Designing a minibinder for a Lysobacter DUF1579 protein

How does a small protein grip a surface where greasy and charged groups lie side by side? Covering nonpolar side chains is favorable, but taking water away from a charge is costly unless a partner replaces it. That is the problem posed by this site, made of strands and loops, on a DUF1579 domain-containing protein from Lysobacter.

The target sequence, possibly one domain of the protein: MSLKLILFGLAAMATASTALAVDPWTTGGLNTPANHIVGLWRTQAAVGPCGSGQTPIQIRNTLQFHAGGTLVESVPPGIPRVEGLGTWKYNPDTRQWRLHLLFDWWLPDGSYDGYSTVDRKLLMSNDGKRIAGPVRSVRYAANGSVIAELCGHAVSTRQ

The starting design, a 91-residue minibinder: MEEPPIRVKPKENGFVAVVDDPDDIDQILLIAALAKFFDVDPVEIKGGGEISKEIVEKAKKILEENGSEDEIFQLLMELMSKFPDFDFDDD

Predicted starting complex, target first:
């Protein structure tokens, strides 16, 4: 058996196993494409009840992504919620980021009023200055039942 | 929800677009605005009739020649609002 056949066999085994054995979603290393999302971003979003056809509500806020797969989302003033906290991951096969964030709601008397989740799928422009994609948000009552589902889209611009 | 009217599957060097109405100029413009916004072209367009990669590439070029980046950004937001179920497919 020649050395060339051994090397070809090893290369074939490596390529055959990568698609099925590995979760493609990663936070990557500091100098990888995954961390191109790290930084400060200004967001404009349009969301409304899923499937309703109603005019969406316009929302503006700020996103900060951190190396290591965490993020913070600011809240507009006068809304009885706290800042969103979440995680992000990147798929190098599709060049897509996903984020999942959560924020709590509080009544004026300080009692817990449930929480929302937000999921965004994101693609980045080639110049690295903009990200965009669909948004889904779910509002949960304090007992954990679903009370609203919002759908829409958001774009964000690097600061 | 069986099929949203328009969706995009990201790819290594572009995206696949799915449309459901080849006569809807807003779908053509949405795909072209996405191509300009992301600076990639669709590698394939499926569904909805005869919308082709060439039509979208020509629309992208018209946007580049006749629109500022801010105008294209606002157009993209308006078009995505017309298709609230627009989504990215994965895998």
């Amino acid at each position: 058996m020649s050395l060339k056949l051994i090397l070809f066999g090893l290369a074939a085994m490596a390529t055959a196993s990568t698609a099925l054995a590995v979760d493609p979603w990663t936070t990557g290393g500091l100098n990888t494409p995954a961390n191109h999302i790290v930084g400060l971003w200004r967001t404009q979003a349009a969301v409304g009840p899923c499937g309703s056809g109603q005019t969406p509500i316009q929302i503006r806020n700020t996103l900060q992504f951190h190396a290591g797969g965490t993020l913070v989302e600011s809240v507009p003033p006068g809304i009885p919620r706290v800042e969103g906290l979440g995680t992000w991951k990147y798929n190098p096969d599709t060049r897509q980021w996903r984020l999942h964030l959560l924020f709590d709601w509080w009544l004026p008397d300080g009692s817990y009023d449930g929480y929302s989740t937000v999921d965004r799928k994101l693609l980045m422009s080639n110049d690295g200055k903009r990200i965009a994609g669909p948004v889904r948000s779910v509002r949960y009552a304090a007992n954990g039942s679903v009370i609203a589902e919002l759908c829409g889209h958001a774009v964000s611009t690097r600061q | 929800m069986e099929e949203p009217p328009i969706r995009v599957k990201p790819k290594e060097n572009g995206f696949v677009a799915v449309v459901d109405d080849p006569d809807d100029i807003d779908q053509i413009l949405l795909i072209a605005a996405l191509a300009k916004f992301f600076d990639v072209d669709p590698v394939e367009i499926k569904g909805g009739g005869e919308i082709s990669k060439e039509i979208v590439e020509k629309a992208k070029k018209i946007l580049e020649e006749n629109g500022s980046e801010d105008e294209i950004f606002q157009l993209l937001m308006e078009l995505m609002s017309k298709f609230p179920d627009f989504d990215f497919d994965d895998d």

All structures and binding outcomes here come from computation, not from experiment. Each candidate is made by editing the baseline, the best binder so far, and is compared with it.

What happens when the starting design takes Glu2Lys and Asp39Glu?

Result: Predicted affinity is lower, and neither edit is kept. Binder position 2 has no lasting target contact either way. In a binder loop, Glu39 retains aspartate's contacts with target Asn126 but brings its negative charge near target Asp127, so repulsion may contribute. Binder Glu12 also loses its backbone hydrogen bond to target Arg95.

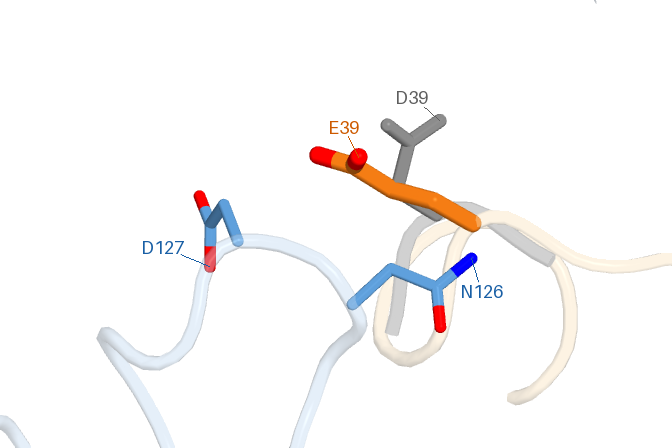
Asp39Glu beside target Asn126 and Asp127, with the old side chain gray, the new one orange and target residues blue. The close-ups each come from a single predicted structure, whose polar contacts are dashed; the text follows the consensus of the predictions, so the two can differ.

How do Glu69Asp and Pro84Met fare together?

Result: They bring a large predicted loss and are discarded. In the baseline, Glu69 in the binder's third helix only grazes target Arg130, while loop residue Pro84 brushes target Cys151, Gly152 and His153. The candidate cannot be placed reliably on the target, and those faint contacts do not explain why.

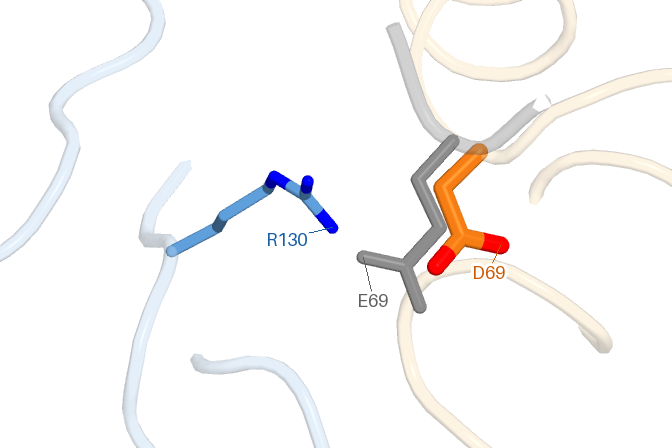
Glu69Asp shown with target Arg130.

What comes of pairing Asp39Gln with Asp70Glu?

Result: Computed binding goes up, and both edits enter the baseline. Binder Gln39 hydrogen-bonds to the target backbone at Asn126 and Asp127, and to the Asp127 side chain. An amide can donate hydrogen bonds where a carboxylate cannot, which probably suits this acidic loop. In the binder's third helix, position 70 gives up its salt bridge to target Arg130 and Glu69 forms one instead, so neither edit can take sole credit.

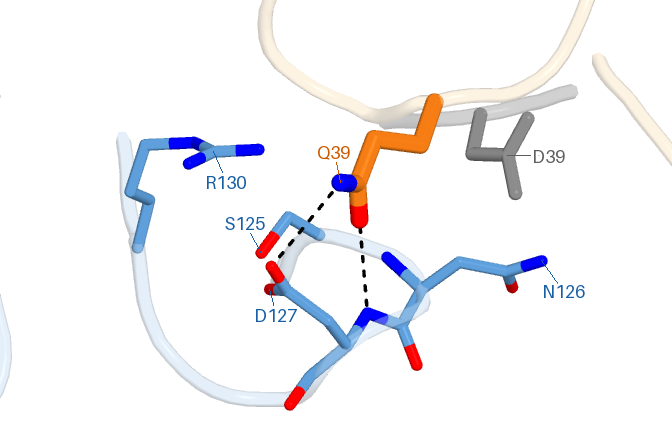
Asp39Gln among target Ser125, Asn126, Asp127 and Arg130.

What is the effect of Met77Tyr with Phe86Tyr?

Result: Predicted affinity is far lower, so the baseline stands. Met77, in the binder's third helix, had nestled against target Gln44, Ala45, Ala46 and Val155, while loop residue Phe86 lay against target His153. No dependable bound arrangement emerges for the candidate. A rigid ring may fit poorly where flexible methionine sat, though the added hydroxyl at 86 could also be responsible.

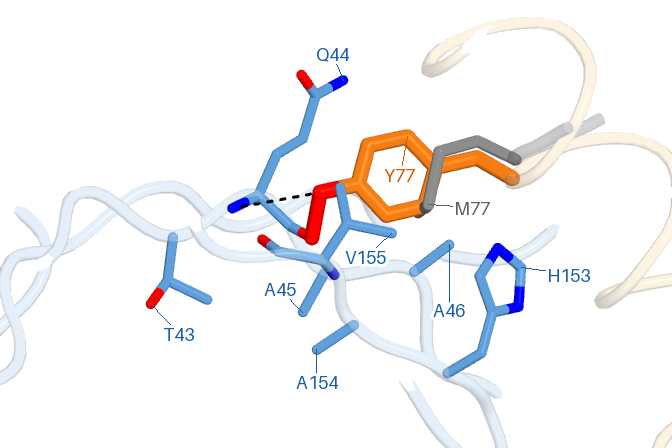
Met77Tyr with target Gln44, Ala45, Ala46, His153 and Val155.

How does the binder respond to Pro10Tyr and Phe38Tyr?

Result: Computed binding drops sharply, and both are set aside. On the binder's first strand, Tyr10 trades proline's contact with target Thr94 for packing and a hydrogen bond with Arg95. In its first helix, Tyr38 hydrogen-bonds to the backbone of target Ala132, a residue phenylalanine had packed against. Binder Phe37 and Gln39 lose hydrogen bonds to target Arg130 and Asn126, respectively. The new polar contacts may not repay the disturbance around them.

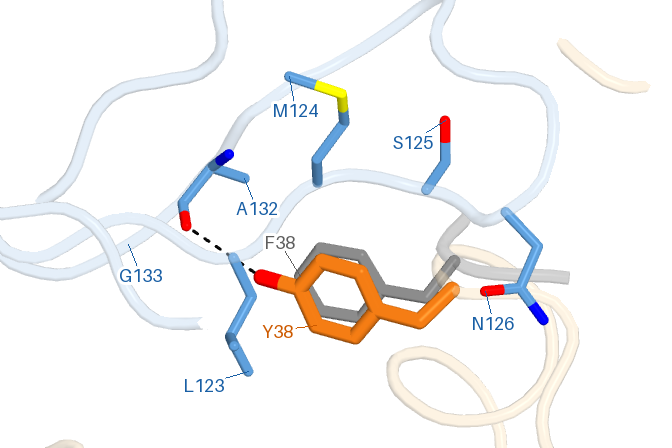
Phe38Tyr near target Leu123, Met124, Asn126 and Ala132.

What does Gln39Glu do alone?

Result: This is a predicted loss, and glutamine stays. Binder Glu39 rests against target Asn126 without glutamine's hydrogen bonds, and neighboring Phe37 and Phe38 lose backbone hydrogen bonds to target Arg130 and Asn126. Since the side chains have nearly the same shape, replacing a donor with a negative charge is the likely cause.

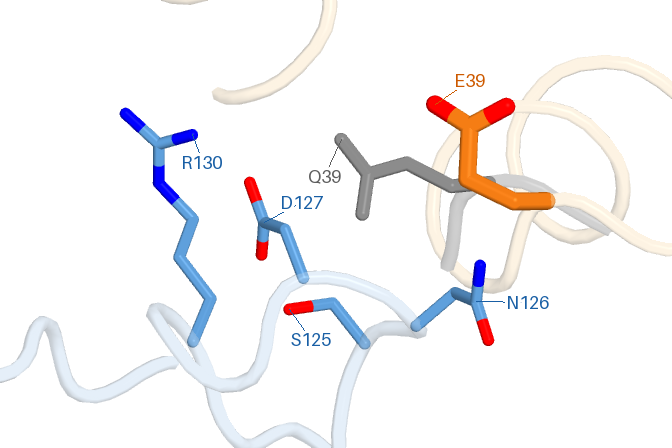
Gln39Glu with target Ser125, Asn126, Asp127 and Arg130.

What about Gln39Asn?

Result: Computed binding goes down, leaving the baseline unchanged. Binder Asn39 touches target Asn126, but the hydrogen bonds to that loop disappear. Asparagine carries the same amide on a chain one carbon shorter, suggesting that reach matters as well as chemistry.

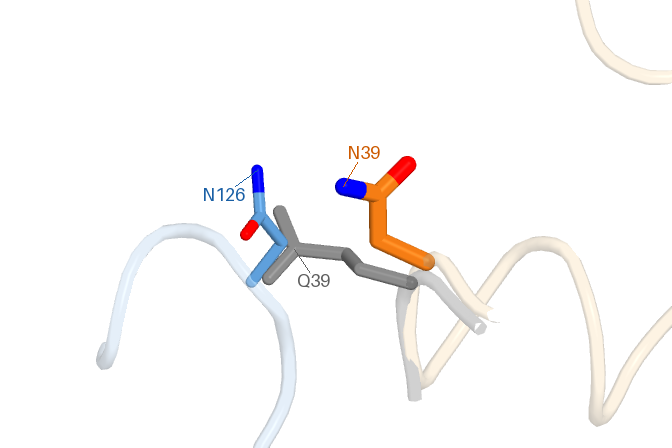
Gln39Asn beside target Asn126, with the old binder laid onto the new pose.

How does Phe73Ile, in the third helix, compare with the baseline?

Result: Predicted affinity is higher, and the edit is carried forward. The binder's phenylalanine leaned on target Arg130, whereas isoleucine meets target Val155. A compact, branched hydrocarbon may fit better against valine than the ring did against arginine.

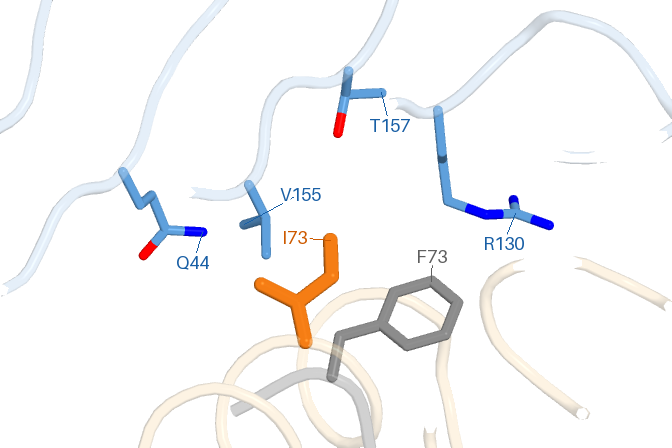
Phe73Ile among target Gln44, Arg130, Val155 and Thr157.

What follows from Phe88Met, in the binder's tail?

Result: The predicted loss is large, so Phe88 remains. Its ring lies among target Lys121, Leu122, Leu123, Ala132, Gly133 and Pro134. Methionine preserves the backbone hydrogen bond to Lys121 and most of the packing, but no longer reaches Ala132. The contacts change little for such an outcome, so perhaps a broad, rigid ring fills this patch more snugly than a flexible chain.

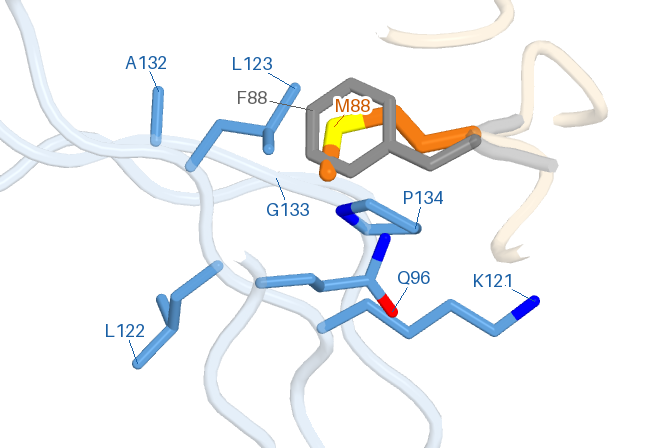
Phe88Met against target Lys121, Leu123, Ala132 and Pro134.

What happens with Gln39Gly?

Result: Computed binding falls steeply, and the edit is dropped. Binder Gln39 was hydrogen-bonded to target Asn126 and Asp127, while glycine merely skims Asn126. Removing the side chain takes away the amide and may also loosen the binder's loop.

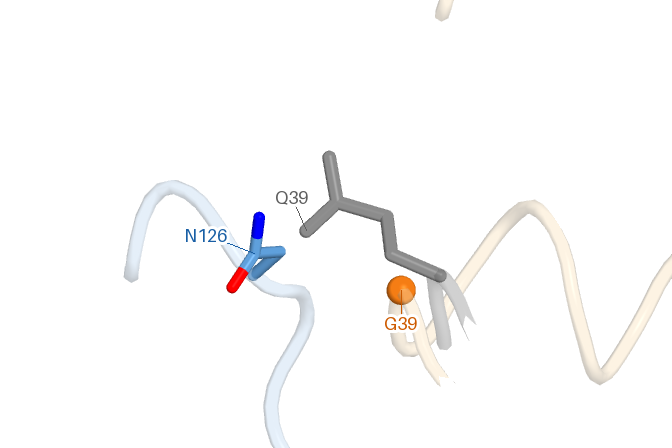
Gln39Gly near target Asn126, with the old binder superimposed on the new pose.

How does the loop edit Val43Leu fare?

Result: It gives a predicted gain and joins the baseline. Neither valine nor leucine makes sustained contact with the target, so the interface contacts offer no explanation.

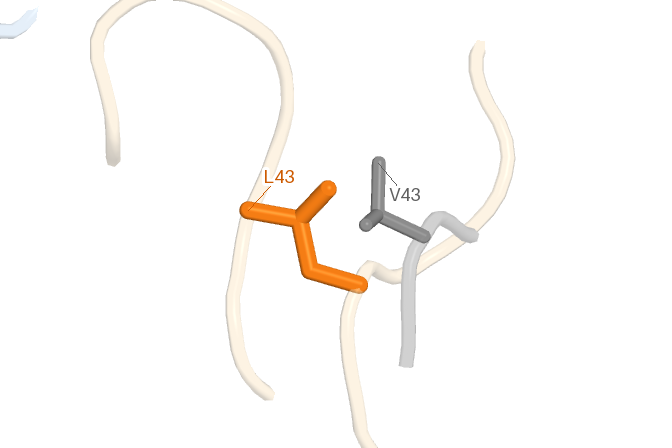
Val43Leu, with no target residue close enough to draw.

What does Asp87Gln do in the tail?

Result: Predicted affinity is much lower, and aspartate is retained. Binder Asp87 forms salt bridges with target Lys121 and Arg136, whereas neutral glutamine only brushes target Pro134. Binder Gln39 also loses hydrogen bonding to target Asn126. The missing negative charge beside a basic patch is the likeliest cause.

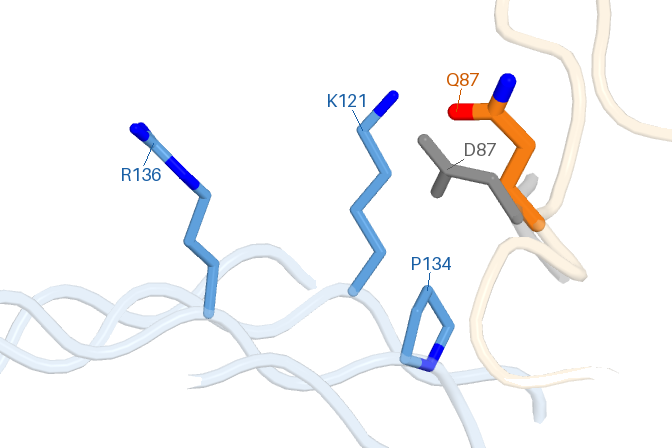
Asp87Gln with target Lys121, Pro134 and Arg136.

What comes of combining Asp41Pro and Lys46Glu?

Result: Computed binding rises, making this candidate the baseline. Both binder loop positions lack lasting target contacts before and after. Elsewhere, the backbones of binder Asp85 and Phe86 gain hydrogen bonds to target Arg136, while the Gln39 backbone loses its bond to target Asn126. The benefit may be indirect, through loop shape or charge, and cannot be assigned to either edit.

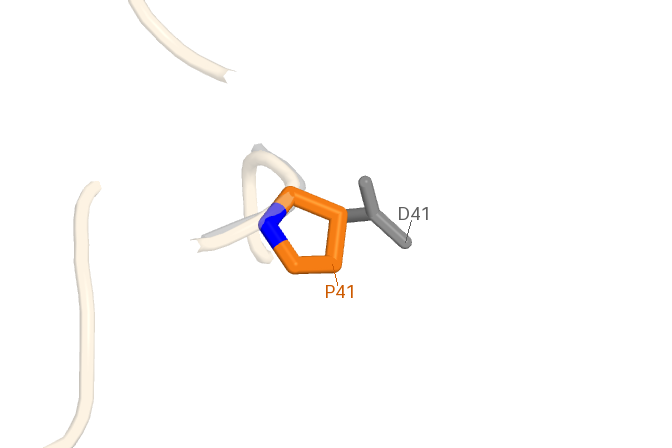
Asp41Pro, with no target residue near enough to appear.

How does Glu12Ile affect the design?

Result: Predicted affinity is about the same, and the baseline keeps Glu12. Either residue at this binder loop position hydrogen-bonds through its backbone to target Asp93 and Arg95. That probably explains why such different side chains are tolerated.

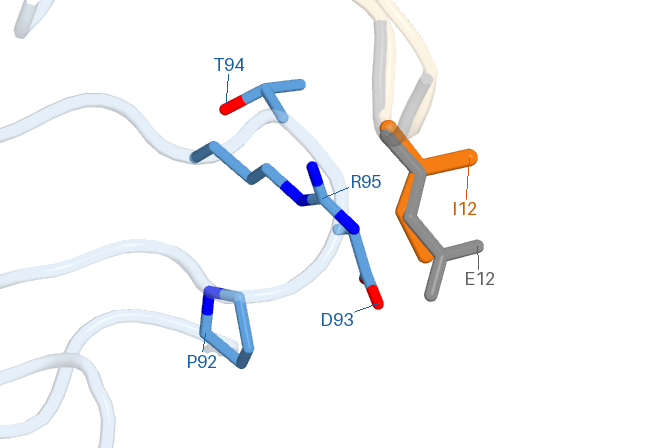
Glu12Ile beside target Pro92, Asp93, Thr94 and Arg95.

What is the effect of Phe37Asp with Pro84Asn?

Result: A large predicted loss rules out the pair. Phe37, in the binder's first helix, had covered target Arg130, Ile131, Ala132 and Val155, while binder Pro84 made only glancing contacts. The candidate's position on the target is too uncertain to describe. Putting a charge on a largely nonpolar patch is plausibly costly, but losing proline's stiffness in the tail may matter too.

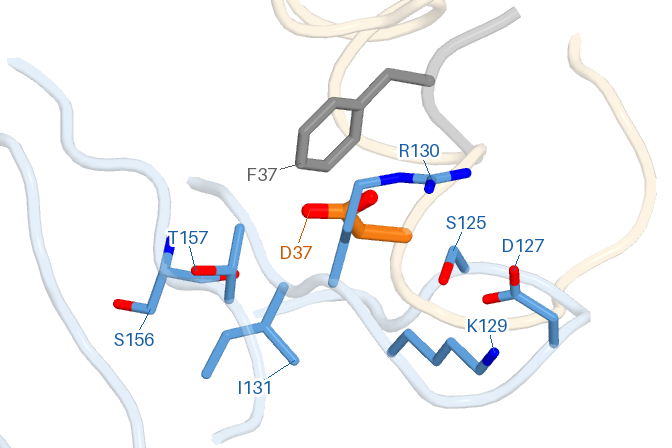
Phe37Asp near target Asp127, Arg130 and Ile131, with the variant laid onto the earlier design's pose.

How do Pro10His and Glu69Ser perform together?

Result: Computed binding goes far down, and neither is adopted. Binder His10 keeps proline's contact with target Thr94 but loses Leu123. Short, neutral Ser69 cannot replace glutamate's salt bridge to target Arg130. Backbone hydrogen bonds to target Asp93 and Arg136 also vanish, and either edit could be responsible.

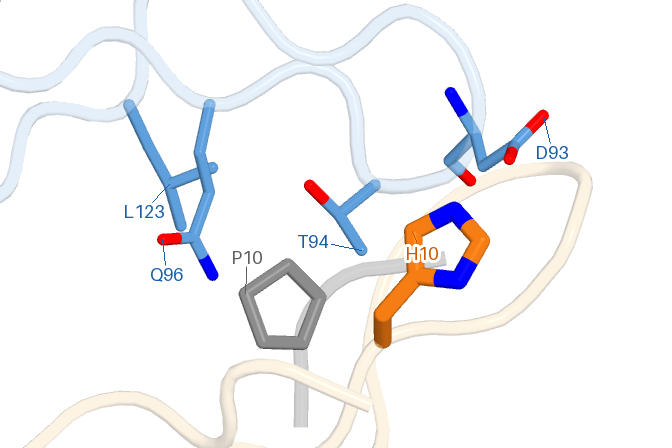
Pro10His with target Asp93, Thr94, Gln96 and Leu123.

What happens when Pro10Met accompanies Gln39Asp?

Result: Predicted affinity is far lower, so the baseline holds. Binder Met10 still meets target Leu123 but shifts from Thr94 to Arg95. Binder Asp39 bonds through its backbone to target Asn126, without glutamine's side-chain hydrogen bonds. Links to target Asp93 and Arg136 are again lost. The missing amide probably contributes, though its share cannot be separated from that of the proline edit.

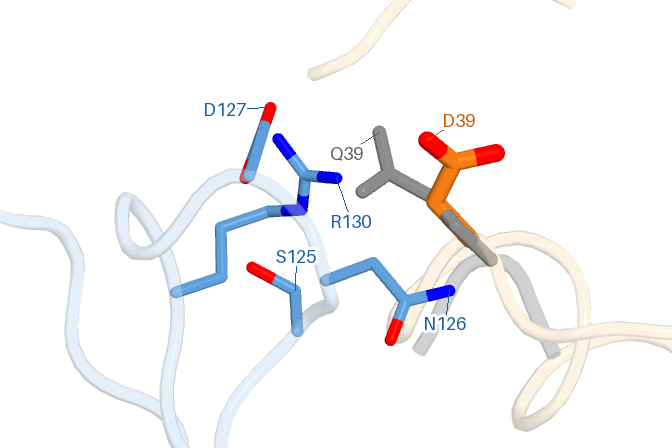
Gln39Asp among target Ser125, Asn126, Asp127 and Arg130.

What does Asp87Pro do?

Result: It produces a large predicted loss and is not kept. Binder Asp87 paired with target Lys121, while proline holds no stable contact. The backbones of binder Asp85 and Phe86 also release target Arg136. As with glutamine here, lost charge is a likely cause, perhaps compounded by proline bending the tail.

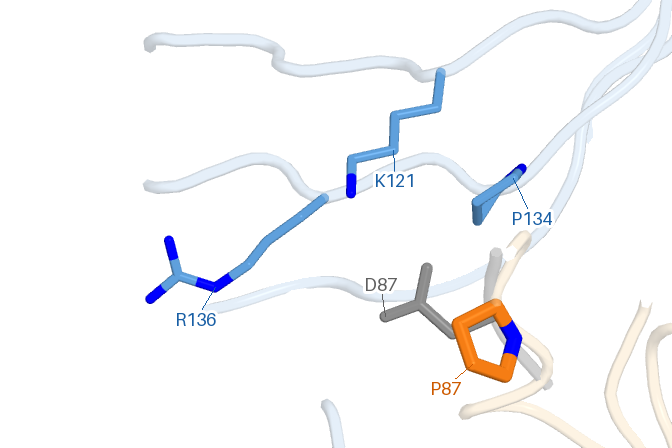
Asp87Pro beside target Lys121, Pro134 and Arg136.

The best design overall carries Asp39Gln, Asp41Pro, Val43Leu, Lys46Glu, Asp70Glu and Phe73Ile. Its predicted affinity is far higher than the starting design's, and its interface is modelled with confidence.

Its sequence: MEEPPIRVKPKENGFVAVVDDPDDIDQILLIAALAKFFQVPPLEIEGGGEISKEIVEKAKKILEENGSEEEIIQLLMELMSKFPDFDFDDD

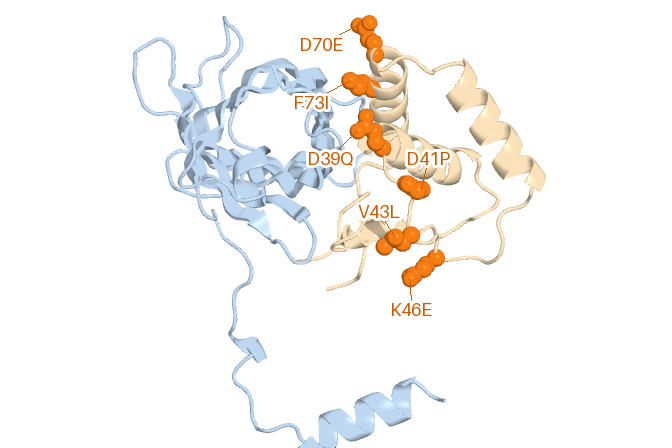
The whole final complex, with the target pale blue, the binder pale orange and side chains that differ from the start as orange spheres.

What does this target want from a binder? The predictions favor nonpolar side chains over its strands. Binder Phe37, Phe38 and Phe88 gather around target Ala132, while Ile73 and Met77 cover target Val155, and Met80 and Phe86 rest on target His153. Single edits support phenylalanine over methionine at 88 and isoleucine over phenylalanine at 73, so the preferred shape depends on the spot.

Around that core, the predictions favor closely matched polar partners. Binder position 39 does best with glutamine, neutral and long enough to hydrogen-bond with target Asn126 and Asp127. Binder Asp87 supplies a negative charge for target Lys121, and Glu69 does the same for target Arg130. Binder position 12 works through its backbone and appears more forgiving, while loop positions away from the interface, such as 43, can still raise predicted affinity.

The predictions argue against acidic or shorter residues at binder position 39, removing the charge at 87 and giving up the ring at 88. They also suggest caution with tyrosine at 38, 77 or 86, aspartate at 37, and replacements for Pro10, Glu69 or Pro84, although those predicted losses all come from paired edits.